# Mutating a nanobody against an excisionase family protein

The target was the excisionase family DNA binding protein of Serinibacter salmoneus.

Target sequence: MIMSAVPHETALLSEPPTPALPVLLTYTQVADYLGVHTRTVTRLVASGELTAVCLSGGTRRITESAVVEMLERAEVAR

Starting nanobody, numbered sequentially along the chain: QVQLQESGGGLVQAGGSLRLSCAASGRTSRIYAMGWFRQAPGKEREFVAAINWDDGATYDADSVKGRFAISRDNAKNTVYLQMNSLKPEDTAVYYCAALILEIRRSPLTRLQYWGQGTQVTVSS

Modelled complex:
């Protein structure tokens, strides 16, 4: 019988308590993170399920928080 | 392991301009973004502006929009903050920050490095 009580170091690294630079992801980076095709990310943005932000020169990115919020909504609806 | 060195701070009259610089050294090949924060006495450190390293796209805090511009030297690991139309409210220590991001983890893993800060004082 093996007892394991390992601290979760990942939780300490994922949500820093201090101010952080915005994490602004490309559509491709979001697709890789979610394990979906880039077309799926485009569809989610077009439908309003995933909010993109506009940067200088019209570049669009997706905040890490927008991805987390979408996943949390999906988790609650299950 | 990234080291950041700010420069360009100082004393300036209201309405004036300053240009801050931040040079990154060390293991800089994985920098995802760089930017600036500021901290006035008795207040929490607040975001000012950021630039994404791959394409140079920028994002500014509302409080400085139209007055400050972040930029970079494409050949160097250096970011700049051009500060125009300075107000006494802009008085603060300005800190450079660099973000390294590991996308293949869930949640995303981030490492953020800070410089030592440079004082900007705007007199009325």
């Amino acid at each position: 019988m093996i007892m394991s009580a390992v601290p979760h170091e990942t939780a300490l690294l994922s949500e820093p308590p201090t101010p952080a630079l915005p994490v602004l992801l490309t559509y491709t980076q979001v697709a890789d993170y979610l394990g979906v095709h880039t077309r799926t990310v485009t569809r989610l943005v077009a439908s309003g399920e995933l909010t993109a932000v506009c940067l200088s020169g019209g570049t669009r990115r997706i905040t890490e928080s927008a991805v987390v919020e979408m996943l949390e909504r999906a988790e609650v609806a299950r | 392991q990234v080291q950041l060195q700010e420069s360009g701070g100082g004393l300036v009259q209201a309405g004036g301009s300053l240009r801050l610089s931040c040079a990154a050294s060390g293991r800089t090949s994985r920098i995802y973004a760089m930017g600036w924060f500021r901290q006035a006495p008795g207040k929490e450190r607040e975001f000012v502006a950021a630039i994404n390293w791959d394409d140079g796209a920028t994002y500014d805090a509302d409080s400085v929009k139209g007055r400050f511009a972040i930029s970079r030297d494409n050949a160097k690991n250096t970011v700049y903050l051009q500060m125009n139309s300075l107000k006494p409210e802009d008085t603060a220590v300005y800190y450079c920050a660099a973000l390294i991001l590991e996308i293949r983890r869930s949640p995303l893993t981030r490492l953020q490095y800070w410089g030592q800060g440079t004082q900007v004082t705007v007199s009325s």

All structures and binding effects described here were predicted by computation, not measured.

## Trial 1: Gly35 to Leu, Leu101 to Ile, Arg110 to Asn

These mutations likely disfavored complex formation strongly, and no reliable pose emerged. In the starting design, which remained the current lead, binder Gly35 lay near target Leu21, Leu101 rested on target Val23, and Arg110 formed a salt bridge with target Glu64. Neutral Asn could not supply that charge pair, one plausible cost.

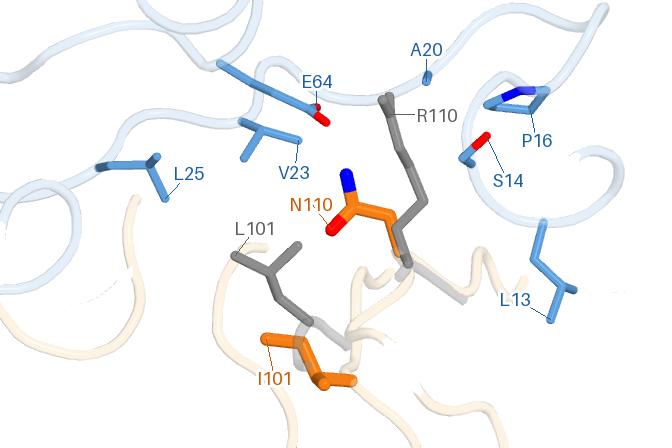
Arg110 to Asn and Leu101 to Ile overlaid on the earlier pose near target Val23 and Glu64, with old side chains gray, new ones orange and target residues blue. Throughout, dashed lines are the polar contacts of just the one model drawn; the text counts only contacts that most of the models share.

## Trial 2: Tyr32 to Met, Tyr59 to Leu, Ala97 to Pro

Relative to the current lead, this set seemed to disfavor the modelled complex greatly, leaving its geometry uncertain. Binder Tyr32, in CDR1, had hydrogen-bonded to target Gln29 and the Leu24 backbone, a role ill suited to Met. Binder Tyr59 had covered target Pro22, Leu24 and Leu55. Binder Ala97 had met target Leu21, and proline there may have distorted the backbone.

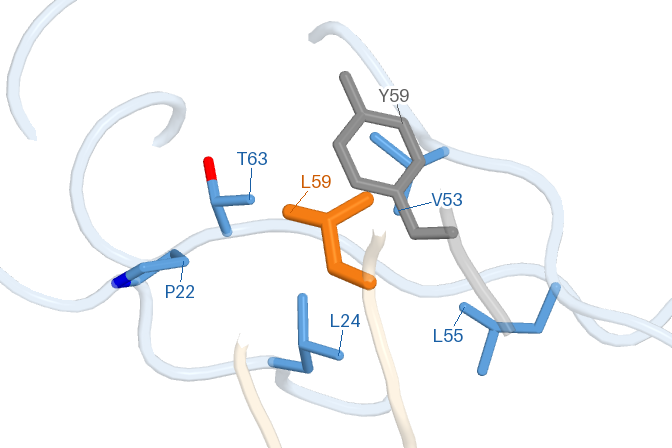
Tyr59 to Leu beside target Pro22, Leu24 and Leu55.

## Trial 3: Asn52 to Arg, Arg105 to Glu, Pro107 to Ile

When these mutations were made, predicted binding fell sharply, with no dependable pose. Binder Asn52 had lain against target Arg61, so an arginine there probably brought like charges together. Binder Arg105 and Pro107 had only grazed target Tyr33.

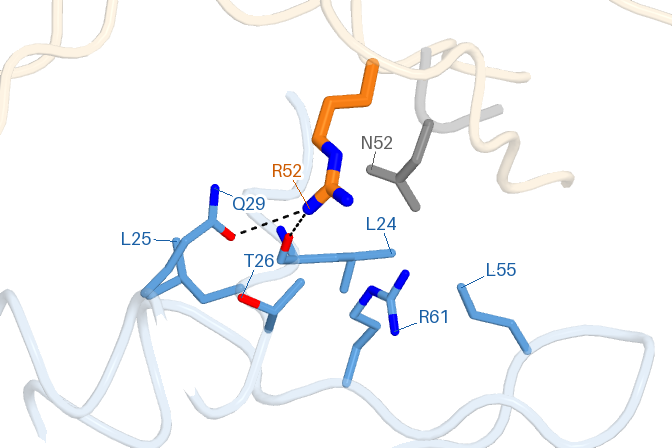
Asn52 to Arg near target Leu24, Leu55 and Arg61.

## Trial 4: Ala33 to Thr, Ser106 to Gly, Pro107 to Ser

This combination likely favored complex formation, and it became the current lead. Binder Thr33 packed against target Leu21, which the smaller Ala had scarcely reached. In CDR3, Gly106 made a backbone-to-backbone hydrogen bond with target Tyr33, where Ser had simply rested, while position 107 stayed marginal.

Binder Arg105 also gained contact with target Gly35, and binder Leu108 with target Val23. Removing proline and adding glycine may have let the loop settle, although no mutation was tested alone.

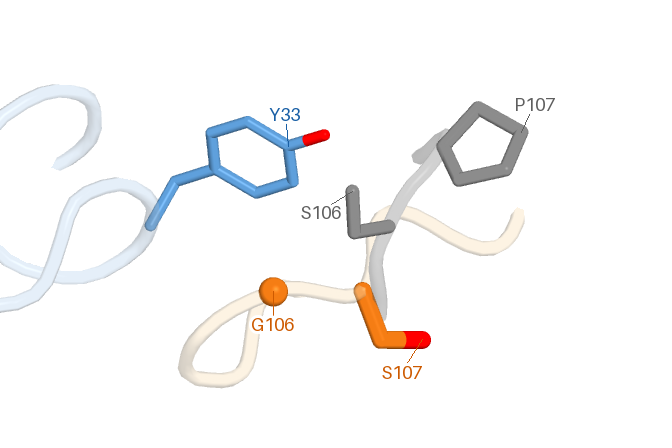
Pro107 to Ser and Ser106 to Gly beside target Tyr33, with the old binder overlaid on the new pose.

## Trial 5: Gly56 to Phe, Thr58 to Met, Ser107 to Leu

Compared with the current lead, these changes seemed to disfavor the predicted complex. Binder Thr58 had held target Ser56 through backbone and side-chain hydrogen bonds, and Met kept none. Phe56 found no steady partner, and Leu107 remained peripheral. Binder Asp54 also lost its salt bridge to target Arg61, suggesting that CDR2 had loosened more widely.

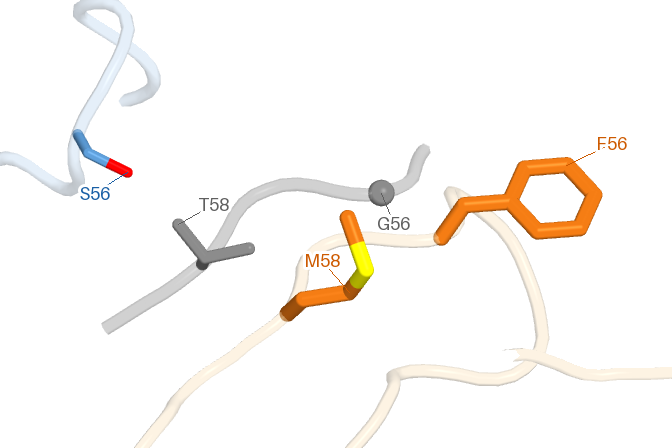
Thr58 to Met and Gly56 to Phe near target Ser56.

## Trial 6: Tyr32 to Phe, Gln112 to Leu, Tyr113 to Thr

With these mutations, computed binding dropped steeply, and the binder could not be placed reliably. Phe lacked the hydroxyl of Tyr32, and Leu lacked the amide with which Gln112 had bonded to the backbone of target Pro19 and Leu21. Either loss could have mattered, whereas binder Tyr113 had made no lasting contact.

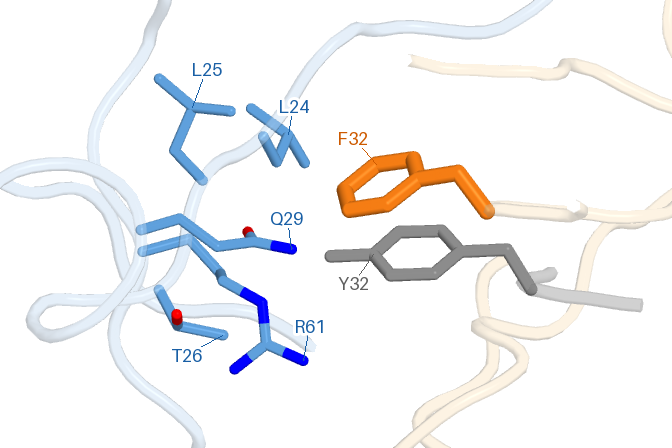
Tyr32 to Phe among target Leu24, Gln29 and Arg61.

## Trial 7: Thr33 to Ala, Leu99 to Asn, Gly106 to Tyr

This set likely disfavored complex formation, and the pose shifted. Binder Tyr106 lay against target Glu75 and Arg78 instead of bonding to Tyr33. Binder Ala33 met target Val23 rather than Leu21, and polar Asn99 replaced a hydrophobic partner of that leucine. Binder Tyr32 exchanged its hydrogen bonds for others, so the cost may have been spread across the interface.

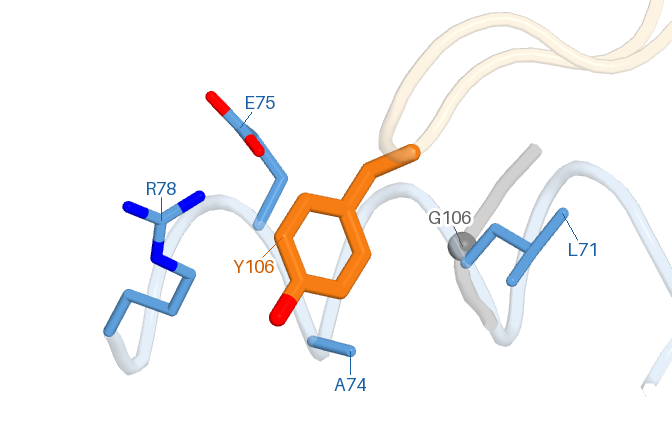
Gly106 to Tyr near target Glu75 and Arg78, with the old binder overlaid on the new pose.

## Trial 8: Gly35 to Phe, Ile103 to Tyr, Gln112 to Tyr

Against the current lead, these aromatic replacements seemed to disfavor the modelled complex severely, and no trustworthy pose remained. Binder Gly35 and Gln112 had both bordered target Leu21, while Ile103 had touched target Gln29 and Tyr33. The rings may have crowded these sites, and Tyr112 probably could not reproduce glutamine's bonds to the target backbone.

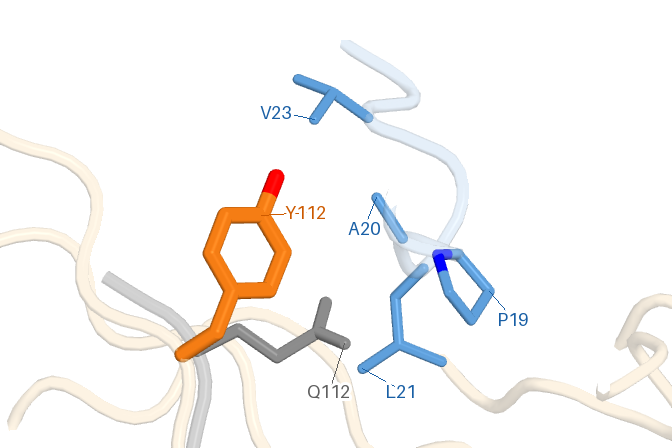
Gln112 to Tyr overlaid on the earlier pose beside target Pro19, Ala20 and Leu21.

## Trial 9: Tyr32 to Ser, Ile103 to Glu, Arg105 to Lys

Once these changes were made, predicted binding went far down and the pose became uncertain. Ser32 kept a hydroxyl but was probably too short to reach target Leu24 and Gln29. Glu103 put a charge where Ile had packed against target Tyr33. Lys105 preserved the charge beside target Gly35 and looked the mildest change.

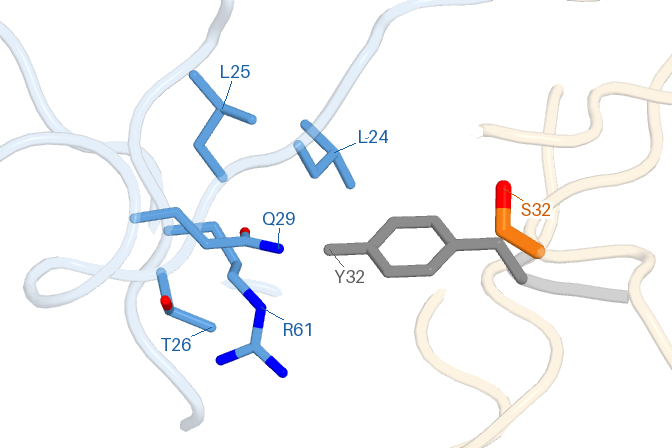
Tyr32 to Ser near target Leu24 and Gln29.

## Trial 10: Asn52 to Glu, Ile103 to Val

This pair likely favored complex formation and was carried forward. Binder Asn52 had only brushed target Leu55 and Arg61, whereas Glu packed against Arg61 and formed a salt bridge. Val103 retained the contacts with target Gln29 and Tyr33. The new charge pair was the more plausible cause, consistent with trial 3, though it was not isolated.

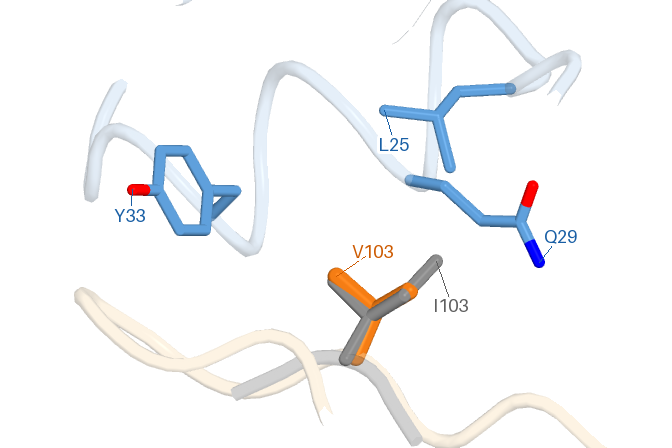
Ile103 to Val beside target Leu25, Gln29 and Tyr33.

## Trial 11: Ala57 to Ser, Gly106 to His

Relative to the current lead, these mutations seemed to leave predicted binding about the same, and they were not kept. Binder Ser57 still touched target Leu55 and replaced packing against Thr59 with a hydrogen bond, perhaps an even trade. His106 preserved the backbone bond to target Tyr33, which therefore did not require glycine.

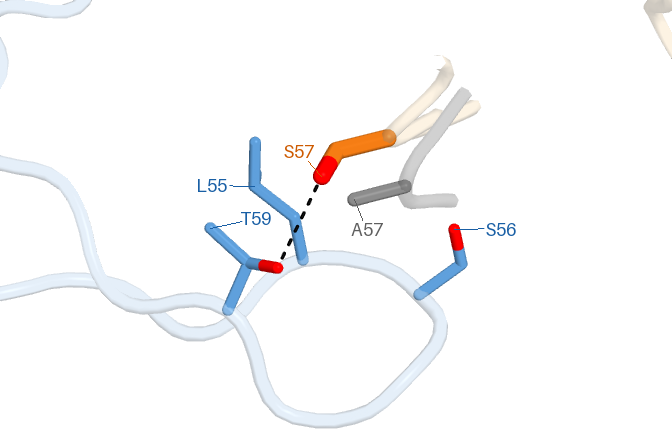
Ala57 to Ser beside target Leu55, Ser56 and Thr59.

## Trial 12: Tyr32 to Ile, Gln112 to Ile

With both isoleucines in place, expected binding fell greatly, and no credible pose was found. Binder Tyr32 and Gln112 had hydrogen-bonded to the target backbone at Leu24 and Leu21, respectively. As in trial 6, nonpolar replacements probably left those backbone groups without partners.

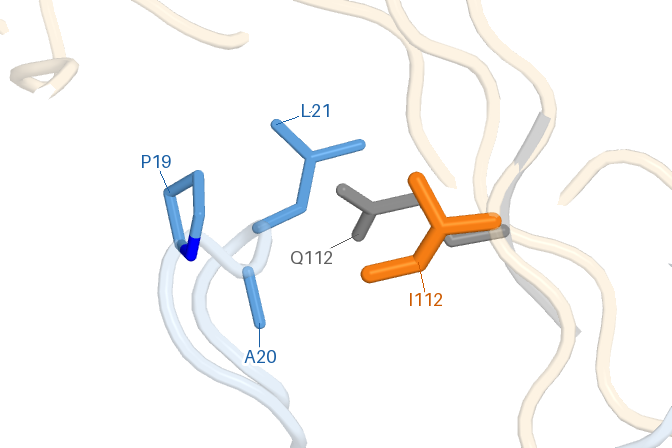
Gln112 to Ile overlaid on the earlier pose near target Pro19, Ala20 and Leu21.

## Trial 13: Glu52 to Ser, Gly106 to Arg, Leu111 to Phe

These mutations likely disfavored complex formation heavily, leaving the pose unresolved. Ser52 could not maintain the salt bridge to target Arg61, the most evident loss. Arg106 added bulk and charge near target Tyr33, and binder Leu111 had lacked a steady contact, so their shares were unclear.

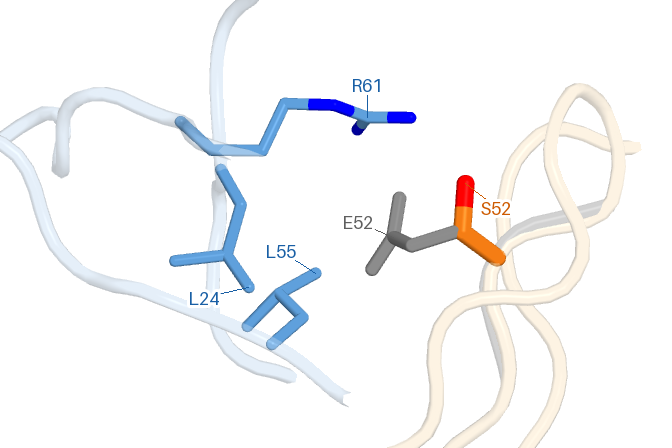
Glu52 to Ser overlaid on the earlier pose near target Leu24, Leu55 and Arg61.

## Trial 14: Trp53 to Ile, Tyr59 to Ser, Tyr113 to Arg

Compared with the current lead, this variant seemed to favor the predicted complex, and it became the new lead. Binder positions 53 and 113 had no stable target contact before or after, and Ser59 gave up most of tyrosine's packing against target Pro22 and Leu55.

Those direct contacts did not explain the gain. Elsewhere, binder Glu52 reached target Leu24 and binder Leu99 reached target Val23, hinting at a closer fit.

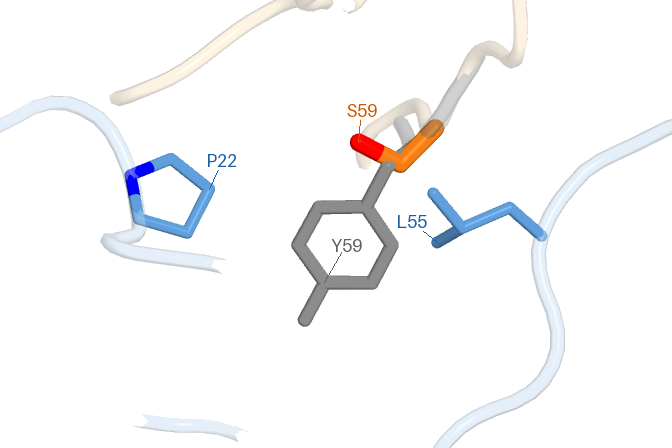
Tyr59 to Ser beside target Pro22 and Leu55.

## Trial 15: Gly35 to Tyr, Asp55 to Asn

When this pair was introduced, predicted binding went down. Binder Tyr35 gained packing against target Leu21 and Pro22 and bonded to the Pro22 backbone, but binder Thr33, Phe37 and Phe47 each lost a contact with that loop. The ring may have displaced its neighbors. Neutral Asn55 also gave up the salt bridge to target Arg61.

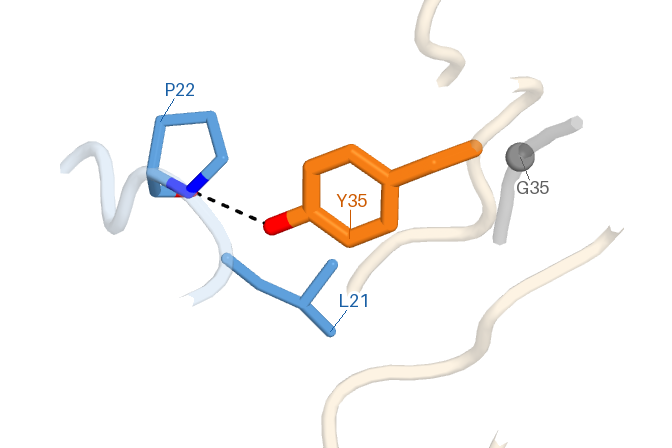
Gly35 to Tyr beside target Leu21 and Pro22.

## Trial 16: Arg105 to Ser, Gly106 to Ser, Arg110 to Thr

This set likely disfavored complex formation by a wide margin. Binder Thr110 touched target Val23 instead of pairing with Glu64, and Ser105 lost the packing against target Gly35. Ser106 kept its backbone bond. Binder Glu52 also lost its salt bridge to target Arg61, so weakened charge pairing at both sites was a plausible explanation.

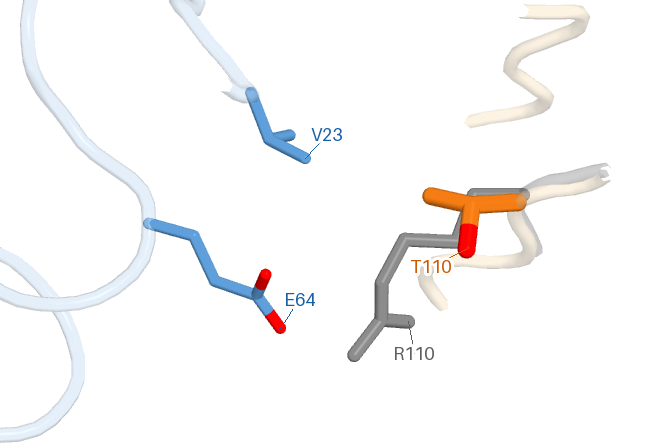
Arg110 to Thr near target Val23 and Glu64.

## Trial 17: Thr58 to Ser, Gly106 to Ala, Leu108 to Phe

Relative to the current lead, these mutations seemed to disfavor the computed complex. Yet binder Ser58 and Ala106 kept their hydrogen bonds to target Ser56 and Tyr33, and Phe108, like Leu, met target Leu25, Tyr33 and Glu64. Binder Glu52 lost contact with target Leu24 while Arg105 gained target Leu34, which left the decline largely unexplained.

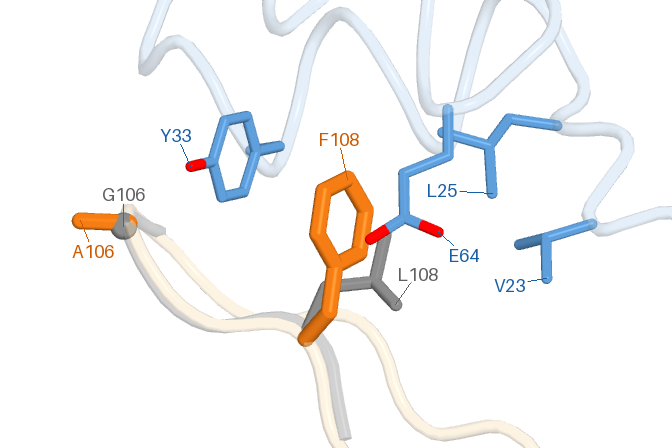
Leu108 to Phe and Gly106 to Ala near target Leu25, Tyr33 and Glu64.

## The final design

The best design came from trial 14 and was predicted to bind far better than the start. It carried Ala33 to Thr, Asn52 to Glu, Trp53 to Ile, Tyr59 to Ser, Ile103 to Val, Ser106 to Gly, Pro107 to Ser and Tyr113 to Arg.

Final sequence: QVQLQESGGGLVQAGGSLRLSCAASGRTSRIYTMGWFRQAPGKEREFVAAIEIDDGATSDADSVKGRFAISRDNAKNTVYLQMNSLKPEDTAVYYCAALILEVRRGSLTRLQRWGQGTQVTVSS

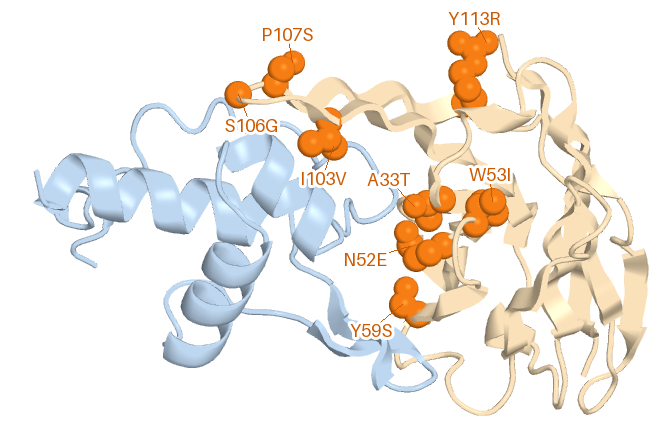
The final complex, with the target pale blue, the binder pale orange and side chains that differ from the start as orange spheres.

## What this target wanted from a binder

The predictions favored a largely hydrophobic surface for the target loop from Pro19 to Leu25, supplied by binder Thr33, Phe37, Phe47, Ala97, Leu99, Leu101 and Leu108. Binder Tyr32 and Gln112 added hydrogen bonds to that loop's backbone. Every variant replacing either fared far worse, though always alongside other mutations.

They also favored complementary charges: acidic binder residues 52 and 55 facing target Arg61, and binder Arg110 facing target Glu64. Binder Thr58 bonded to target Ser56, while a branched nonpolar residue at 103 and the backbone at 106 engaged target Tyr33.

The changes to avoid, on these predictions, were removing those charges or hydrogen-bonding groups and placing bulky side chains at binder position 35, beside target Leu21.